# Designing a minibinder against bacterial serine acetyltransferase

The target surface in this study lies at the N-terminal end of the serine acetyltransferase sequence shown below. It consists of two short β-strands and their neighbouring loops, where aliphatic and aromatic side chains are interspersed with polar ones.

Target sequence: MESLYIPTSTIGPGLFIQHGFSTIIAAKSIGENCWINQQVTIGYSRDECPTIGNNVVITAGAKVLGNISIGDNTVIGANAVVVKNVPPNCTVVGVPAYIIKRDGKKTKEEL

Starting binder, 63 residues: MHRLIKFPEAEIEVVNDNIAKVYVDGKRYVYRRDRENPRRLLEIKAGGYIFDIFKDGILIRRQ

The predicted pose of the binder on its target:
Amino acid sequence: MESLYIPTSTIGPGLFIQHGFSTIIAAKSIGENCWINQQVTIGYSRDECPTIGNNVVITAGAKVLGNISIGDNTVIGANAVVVKNVPPNCTVVGVPAYIIKRDGKKTKEEL
Amino acid sequence: MHRLIKFPEAEIEVVNDNIAKVYVDGKRYVYRRDRENPRRLLEIKAGGYIFDIFKDGILIRRQ
Repeated sequence: MESLYIPTSTIGPGLFIQHGFSTIIAAKSIGENCWINQQVTIGYSRDECPTIGNNVVITAGAKVLGNISIGDNTVIGANAVVVKNVPPNCTVVGVPAYIIKRDGKKTKEEL
Repeated sequence: MHRLIKFPEAEIEVVNDNIAKVYVDGKRYVYRRDRENPRRLLEIKAGGYIFDIFKDGILIRRQ
């Protein structure tokens, strides 16, 4: 039995969960047209959980935790650990996550 | 593809490619595959959402 737990009550249209096993999606809200892979944890740090924007891609094994916001059109790389706010139009990777692309341009920025 | 999806208003058990069970307010509903759609295995309505079950994923839409 593969488990997918979605304790999020406000989800915009078009959320696609590919494979989805061993995945927890606990957010204050999720925007439209998001994509989430398997072995992803979106969840609480202390008593708060994230807000996910529109057109966000969260790839396999990523952890997105706490009272943070993930801006629109952002890609969270595989196995990344995101514990700080992510601006829109970014790609973030790593542990802890940092920005490697912003507004279509390669960069290296700490969160 | 036996899968458990737990949502605030509903618990969805995808038993296999043809059957899902939905538990809402202490009641159980059984959904069966619509053979007219070759790509979508099941379409489940629960919690104000529509869950389109595919072999490789789940699409969530608003009712």

Every structure and outcome here reflects a computer model's assessment of the interface, and none comes from an experiment. Each variant is made from the running best and compared with it. At first that is the starting design, which has no reliable placement on the target, so its residues have no assignable contacts.

## F7→W

Binder F7, in the first strand, becomes the larger aromatic tryptophan. The variant is a poorer predicted binder and has no reliable placement either. The double ring may be too bulky for this position, though there are no contacts to confirm it.

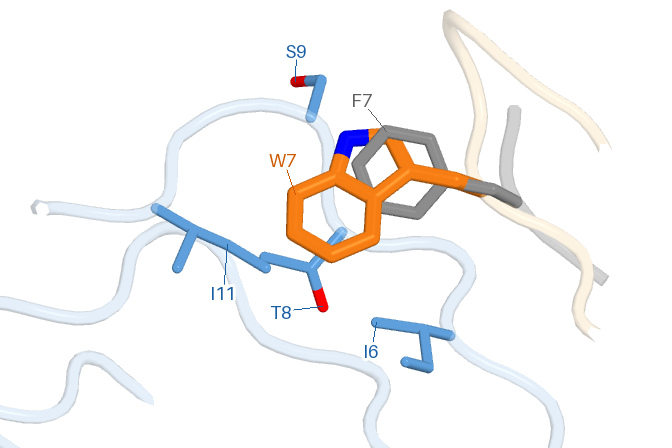
Binder F7→W with target I6, T8, S9 and I11; in the close-ups the old side chain is gray, the new one orange and target residues blue. Only one of the repeated predictions is pictured each time, with dashes for its possible hydrogen bonds; the text counts only contacts that most of the models share.

## R3→N and K6→Q

Two basic residues in the binder's first strand, R3 and K6, are exchanged for the neutral amides asparagine and glutamine. Predicted binding stays about the same, and the binder's position remains uncertain. Removing these two positive charges together appears insufficient to establish an interface.

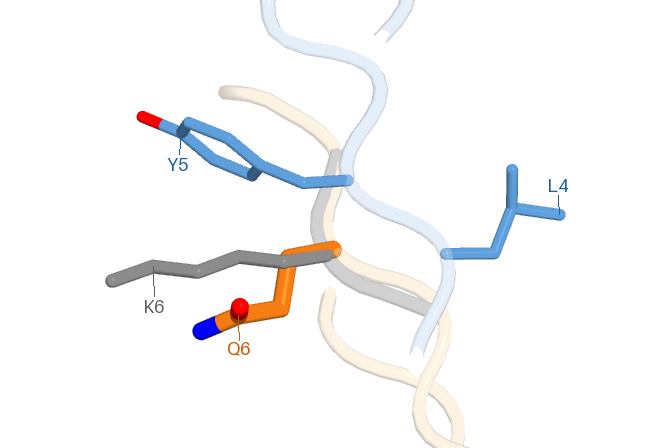
Binder K6→Q with target L4 and Y5.

## K6→Y

Binder K6 now changes alone, from a flexible, charged side chain to an aromatic one. The substitution is predicted to be harmless, but it brings no gain and no dependable pose. Together with the glutamine variant, this suggests that position 6 makes few demands on its side chain.

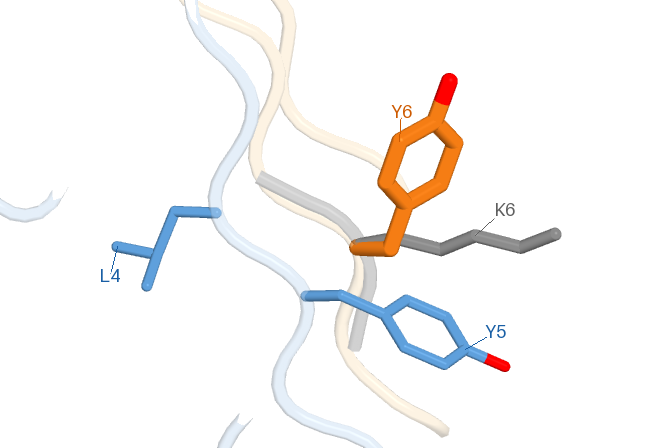
Binder K6→Y beside target L4 and Y5.

## P8→F

Phenylalanine replaces binder P8, in the loop after the first strand, where the proline has no established partner. The modelled interaction is about as strong as before.

This variant does have identifiable contacts: F8 forms a main-chain hydrogen bond with the backbone of target I6 and rests against target S9. These might be offset by the loss of proline's rigidity. The starting design remains the running best.

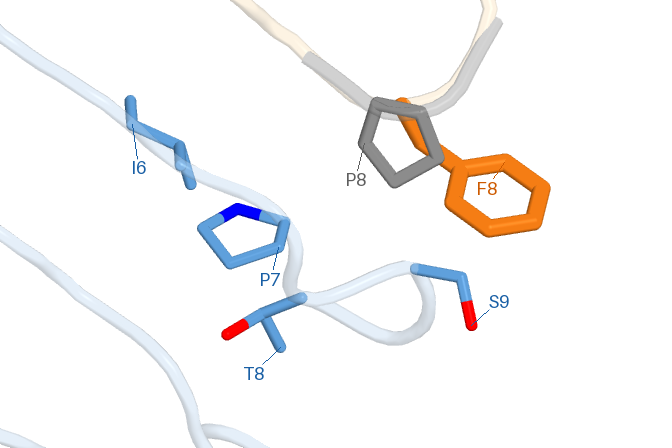
Binder P8→F with target I6, P7, T8 and S9.

## F7→Y

Tyrosine adds a single hydroxyl to the ring of binder F7. This is predicted to weaken binding, and the pose stays unresolved. Since tyrosine and tryptophan both add size and a polar group, position 7 may prefer a wholly nonpolar side chain no larger than phenylalanine.

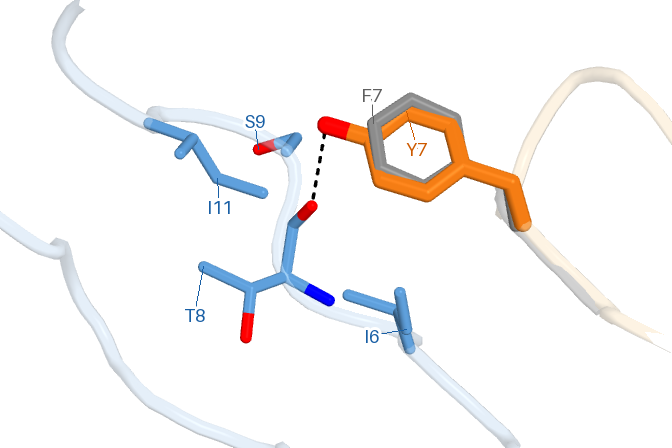
Binder F7→Y with target I6, T8, S9 and I11.

## L4→Q and K6→R

In the binder's first strand, L4 becomes polar glutamine, while K6 becomes arginine and keeps its charge. The pair makes little difference to predicted binding and yields no trustworthy contacts. Unless their effects cancel, both substitutions are tolerated, which hints that position 4 need not be hydrophobic.

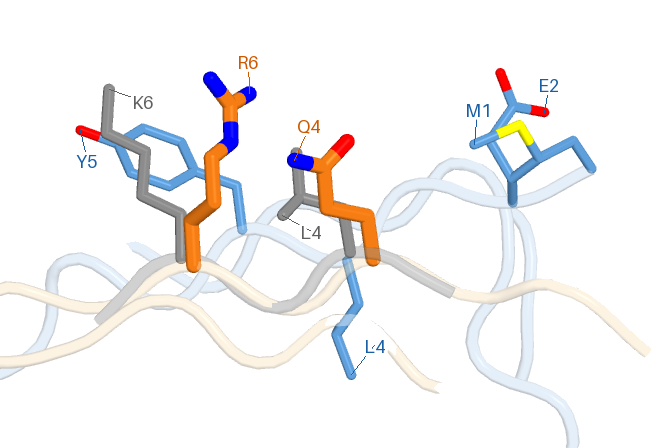
Binder L4→Q and K6→R with target M1, E2, L4 and Y5.

## L4→G

Glycine removes the side chain of binder L4 altogether. The resulting design is predicted to bind worse, again without a settled pose. Glycine makes a backbone more flexible and generally favors strands less than leucine or glutamine does, so a less stable first strand is a plausible cause.

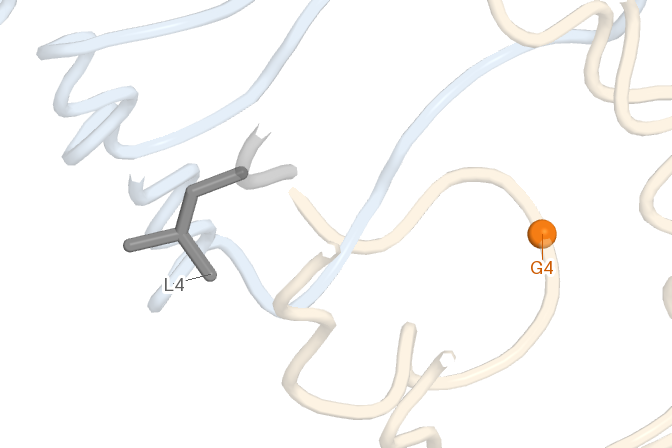
Binder L4→G, with the old binder laid onto the new pose and no target residue near enough to draw.

## I60→V

Binder I60, in the seventh strand, is shortened by one carbon to valine. The modelled interaction gets weaker, and no reliable contacts are available to explain why. Both residues are β-branched and suit strands, so the loss of nonpolar bulk seems a likelier cause than a backbone effect.

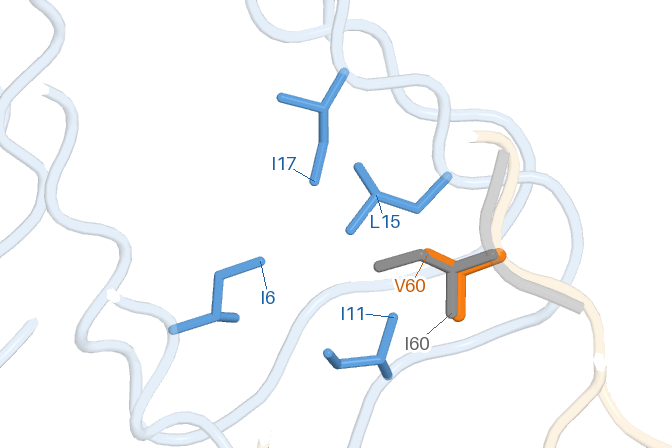
Binder I60→V with target I6, I11, L15 and I17.

## R3→L

Binder R3, which has no assignable contacts in the starting design, becomes leucine. The variant is a far better predicted binder and takes over as the running best.

The binder now has a defined position, with L3 lying against target E2 and S3. Next to it, binder L4 hydrogen-bonds backbone to backbone with target E2 and L4, as paired β-strands do. Loss of charge is probably not the whole explanation, because asparagine here, tried with K6→Q, brings no gain. Leucine offers nonpolar surface and suits a strand better than asparagine, which may help the two backbones pair.

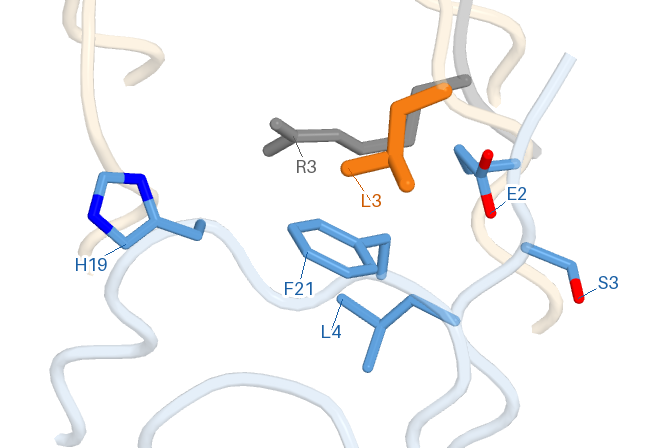
Binder R3→L with target E2, S3, L4, H19 and F21.

## L4→F

With L3 carried forward, phenylalanine replaces binder L4, which touches target M1 and makes the backbone hydrogen bonds to target E2 and L4. Predicted binding is essentially unchanged, and the substitution is not kept.

F4 makes the same contacts as leucine. The position seems to work mainly through its backbone, which would explain why it accommodates phenylalanine and glutamine more readily than glycine.

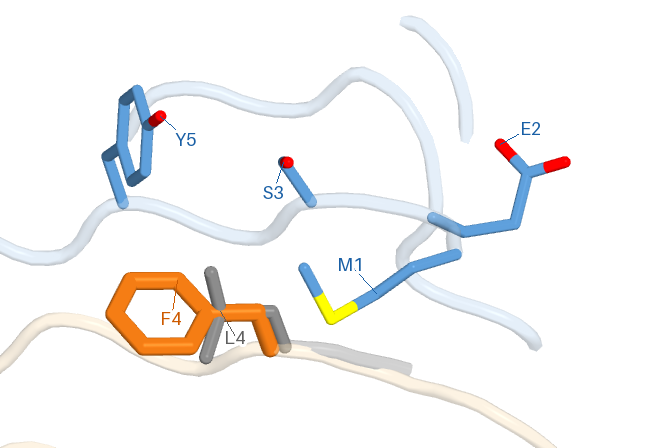
Binder L4→F with target M1, E2, S3 and Y5.

## A10→L

Binder A10 sits in the second strand and has no persistent contact with the target. Enlarging it to leucine is predicted to strengthen binding, so L10 joins L3 in the running best.

The contacts do not explain the gain. L10 has no steady partner on the target either, and a hydrogen bond from binder Y49 to the backbone of target I11 is lost. Leucine may improve packing within the binder and so support the neighbouring first strand.

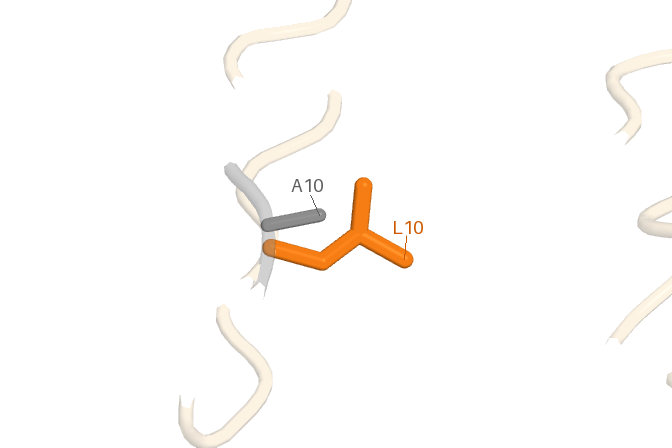
Binder A10→L, with no target residue close enough to be drawn.

## E13→A and D56→G

Two acidic binder residues change together. E13, in the second strand, touches target M1 and becomes alanine; D56, in a loop, shares a backbone hydrogen bond with target H19 and becomes glycine. The combination is predicted to be harmful and is dropped.

A13 no longer holds the M1 contact, whereas G56 retains the bond to H19. Lost packing or a looser loop could be responsible, but neither substitution is tested alone.

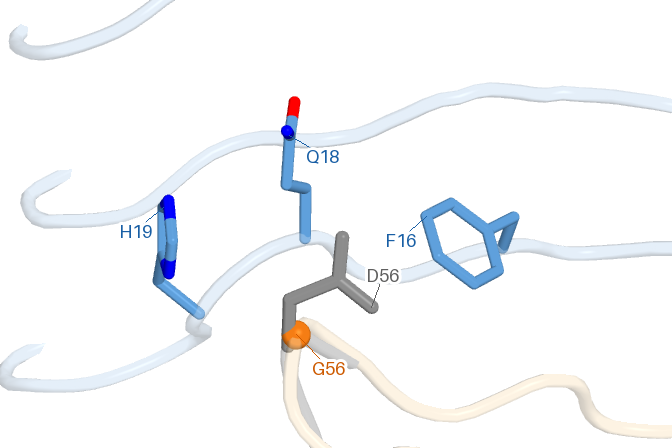
Binder D56→G with target F16, Q18 and H19.

## E9→G

Binder E9, a loop residue without a lasting target contact, is reduced to glycine. The variant is predicted to bind about as well as the running best, which stays in place. G9 does not engage the target consistently either, so the glutamate side chain appears dispensable for the modelled interface.

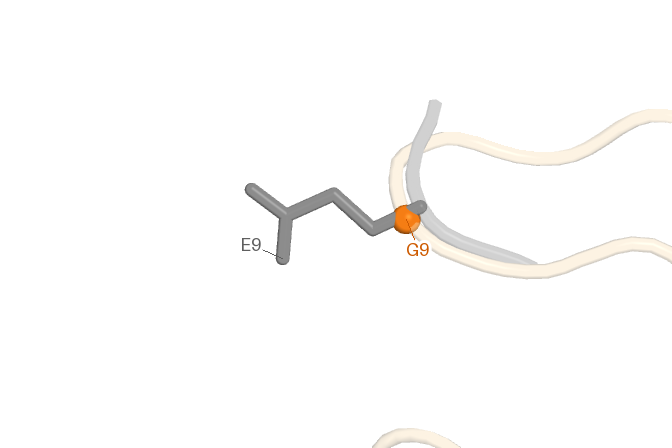
Binder E9→G, with no target residue within drawing range.

## F7→D

In the running best, the ring of binder F7 lies against target I6. With aspartate in its place, the design is predicted to bind far worse and loses its defined position on the target.

A small, charged carboxylate is a poor partner for isoleucine and is costly to remove from water. Along with the earlier tryptophan and tyrosine variants, this points to a nonpolar contact that phenylalanine fits particularly well.

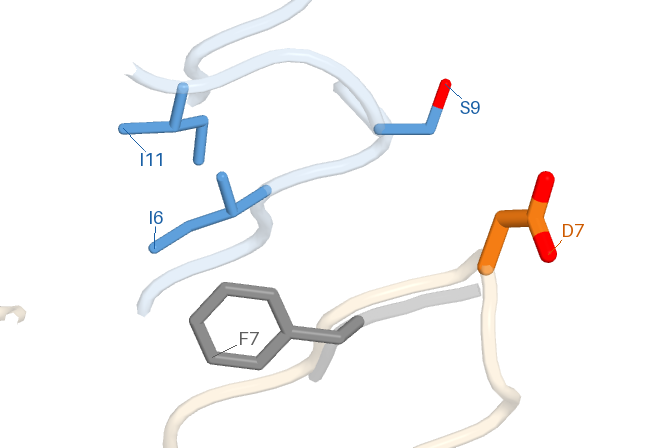
Binder F7→D, laid onto the earlier design's pose, with target I6, S9 and I11.

## P8→V

Binder P8, which sits against target P7, becomes valine. The modelled interaction gets much weaker, and the binder can no longer be placed with confidence. Proline is retained.

Valine is also nonpolar, so the likely issue is shape: proline may hold the turn at the end of the first strand in a way that a β-branched residue cannot. Phenylalanine is tolerated here in the starting design, but that design has no settled interface to lose.

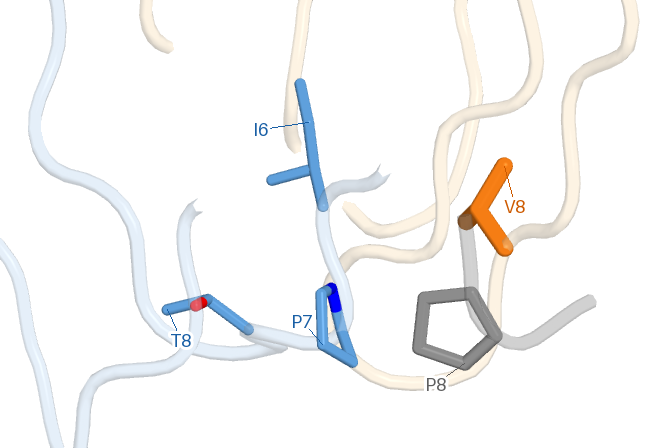
Binder P8→V, laid onto the earlier design's pose, with target I6, P7 and T8.

## L42→F and G47→L

Binder L42, in the fifth strand, becomes phenylalanine, and binder G47, in a loop, becomes leucine. Neither original residue has a steady target contact. Together the substitutions are predicted to be helpful, and both are kept.

The new side chains also lack steady partners on the target, leaving the gain unexplained by direct contact. Fuller internal packing or a stiffer loop could contribute, and the effects of the two substitutions cannot be separated.

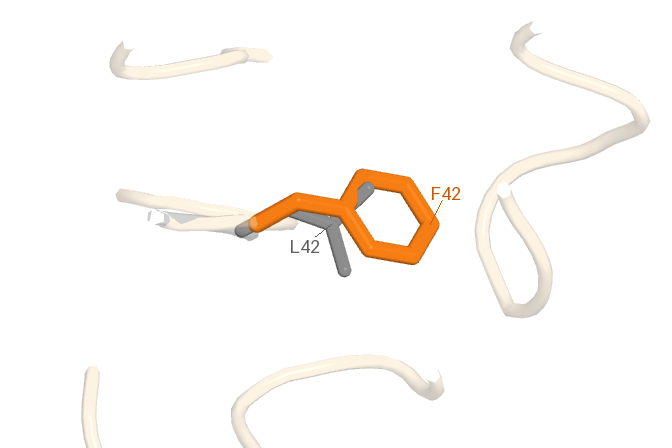
Binder L42→F, with no target residue near enough to appear.

## The final design

The overall best design carries R3→L, A10→L, L42→F and G47→L. It is a far better predicted binder than the starting design, and its interface is modelled with confidence.

Final sequence: MHLLIKFPELEIEVVNDNIAKVYVDGKRYVYRRDRENPRRLFEIKALGYIFDIFKDGILIRRQ

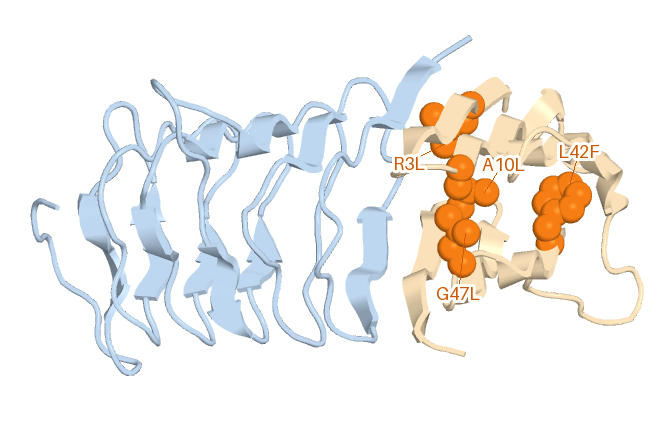
The whole final complex, with the target pale blue, the binder pale orange and the side chains that differ from the start as orange spheres.

## What this target wants from a binder

The predictions favor a binder that pairs its backbone with both target strands. On one side, binder H2, L4 and K6 form main-chain hydrogen bonds along target E2, L4 and I6. On the other, binder D56 bonds in the same way to target H19, binder I58 to target I17, and binder I60 to target G14 and L15. Binder F54 and L59 cover target F16, while binder Y49 and R62 hydrogen-bond to the target backbone at S9 and I11, respectively.

Among the side chains tried, the preferred ones at the sensitive interface positions are nonpolar and particular in shape. They are leucine at binder position 3, against target E2 and S3; phenylalanine at 7, against target I6 and I11; proline at 8, against target P7; and isoleucine at 60, against target L15. Binder positions 4 and 6 accept varied side chains, probably because their backbones do much of the work. Away from the interface, the predictions favor leucine at binder position 10 and the combination of F42 and L47.

The binder substitutions to avoid, by these predictions, are a charged residue or a larger, more polar ring at position 7, valine at 8 or 60, glycine at 4 within the paired strand, and E13→A together with D56→G.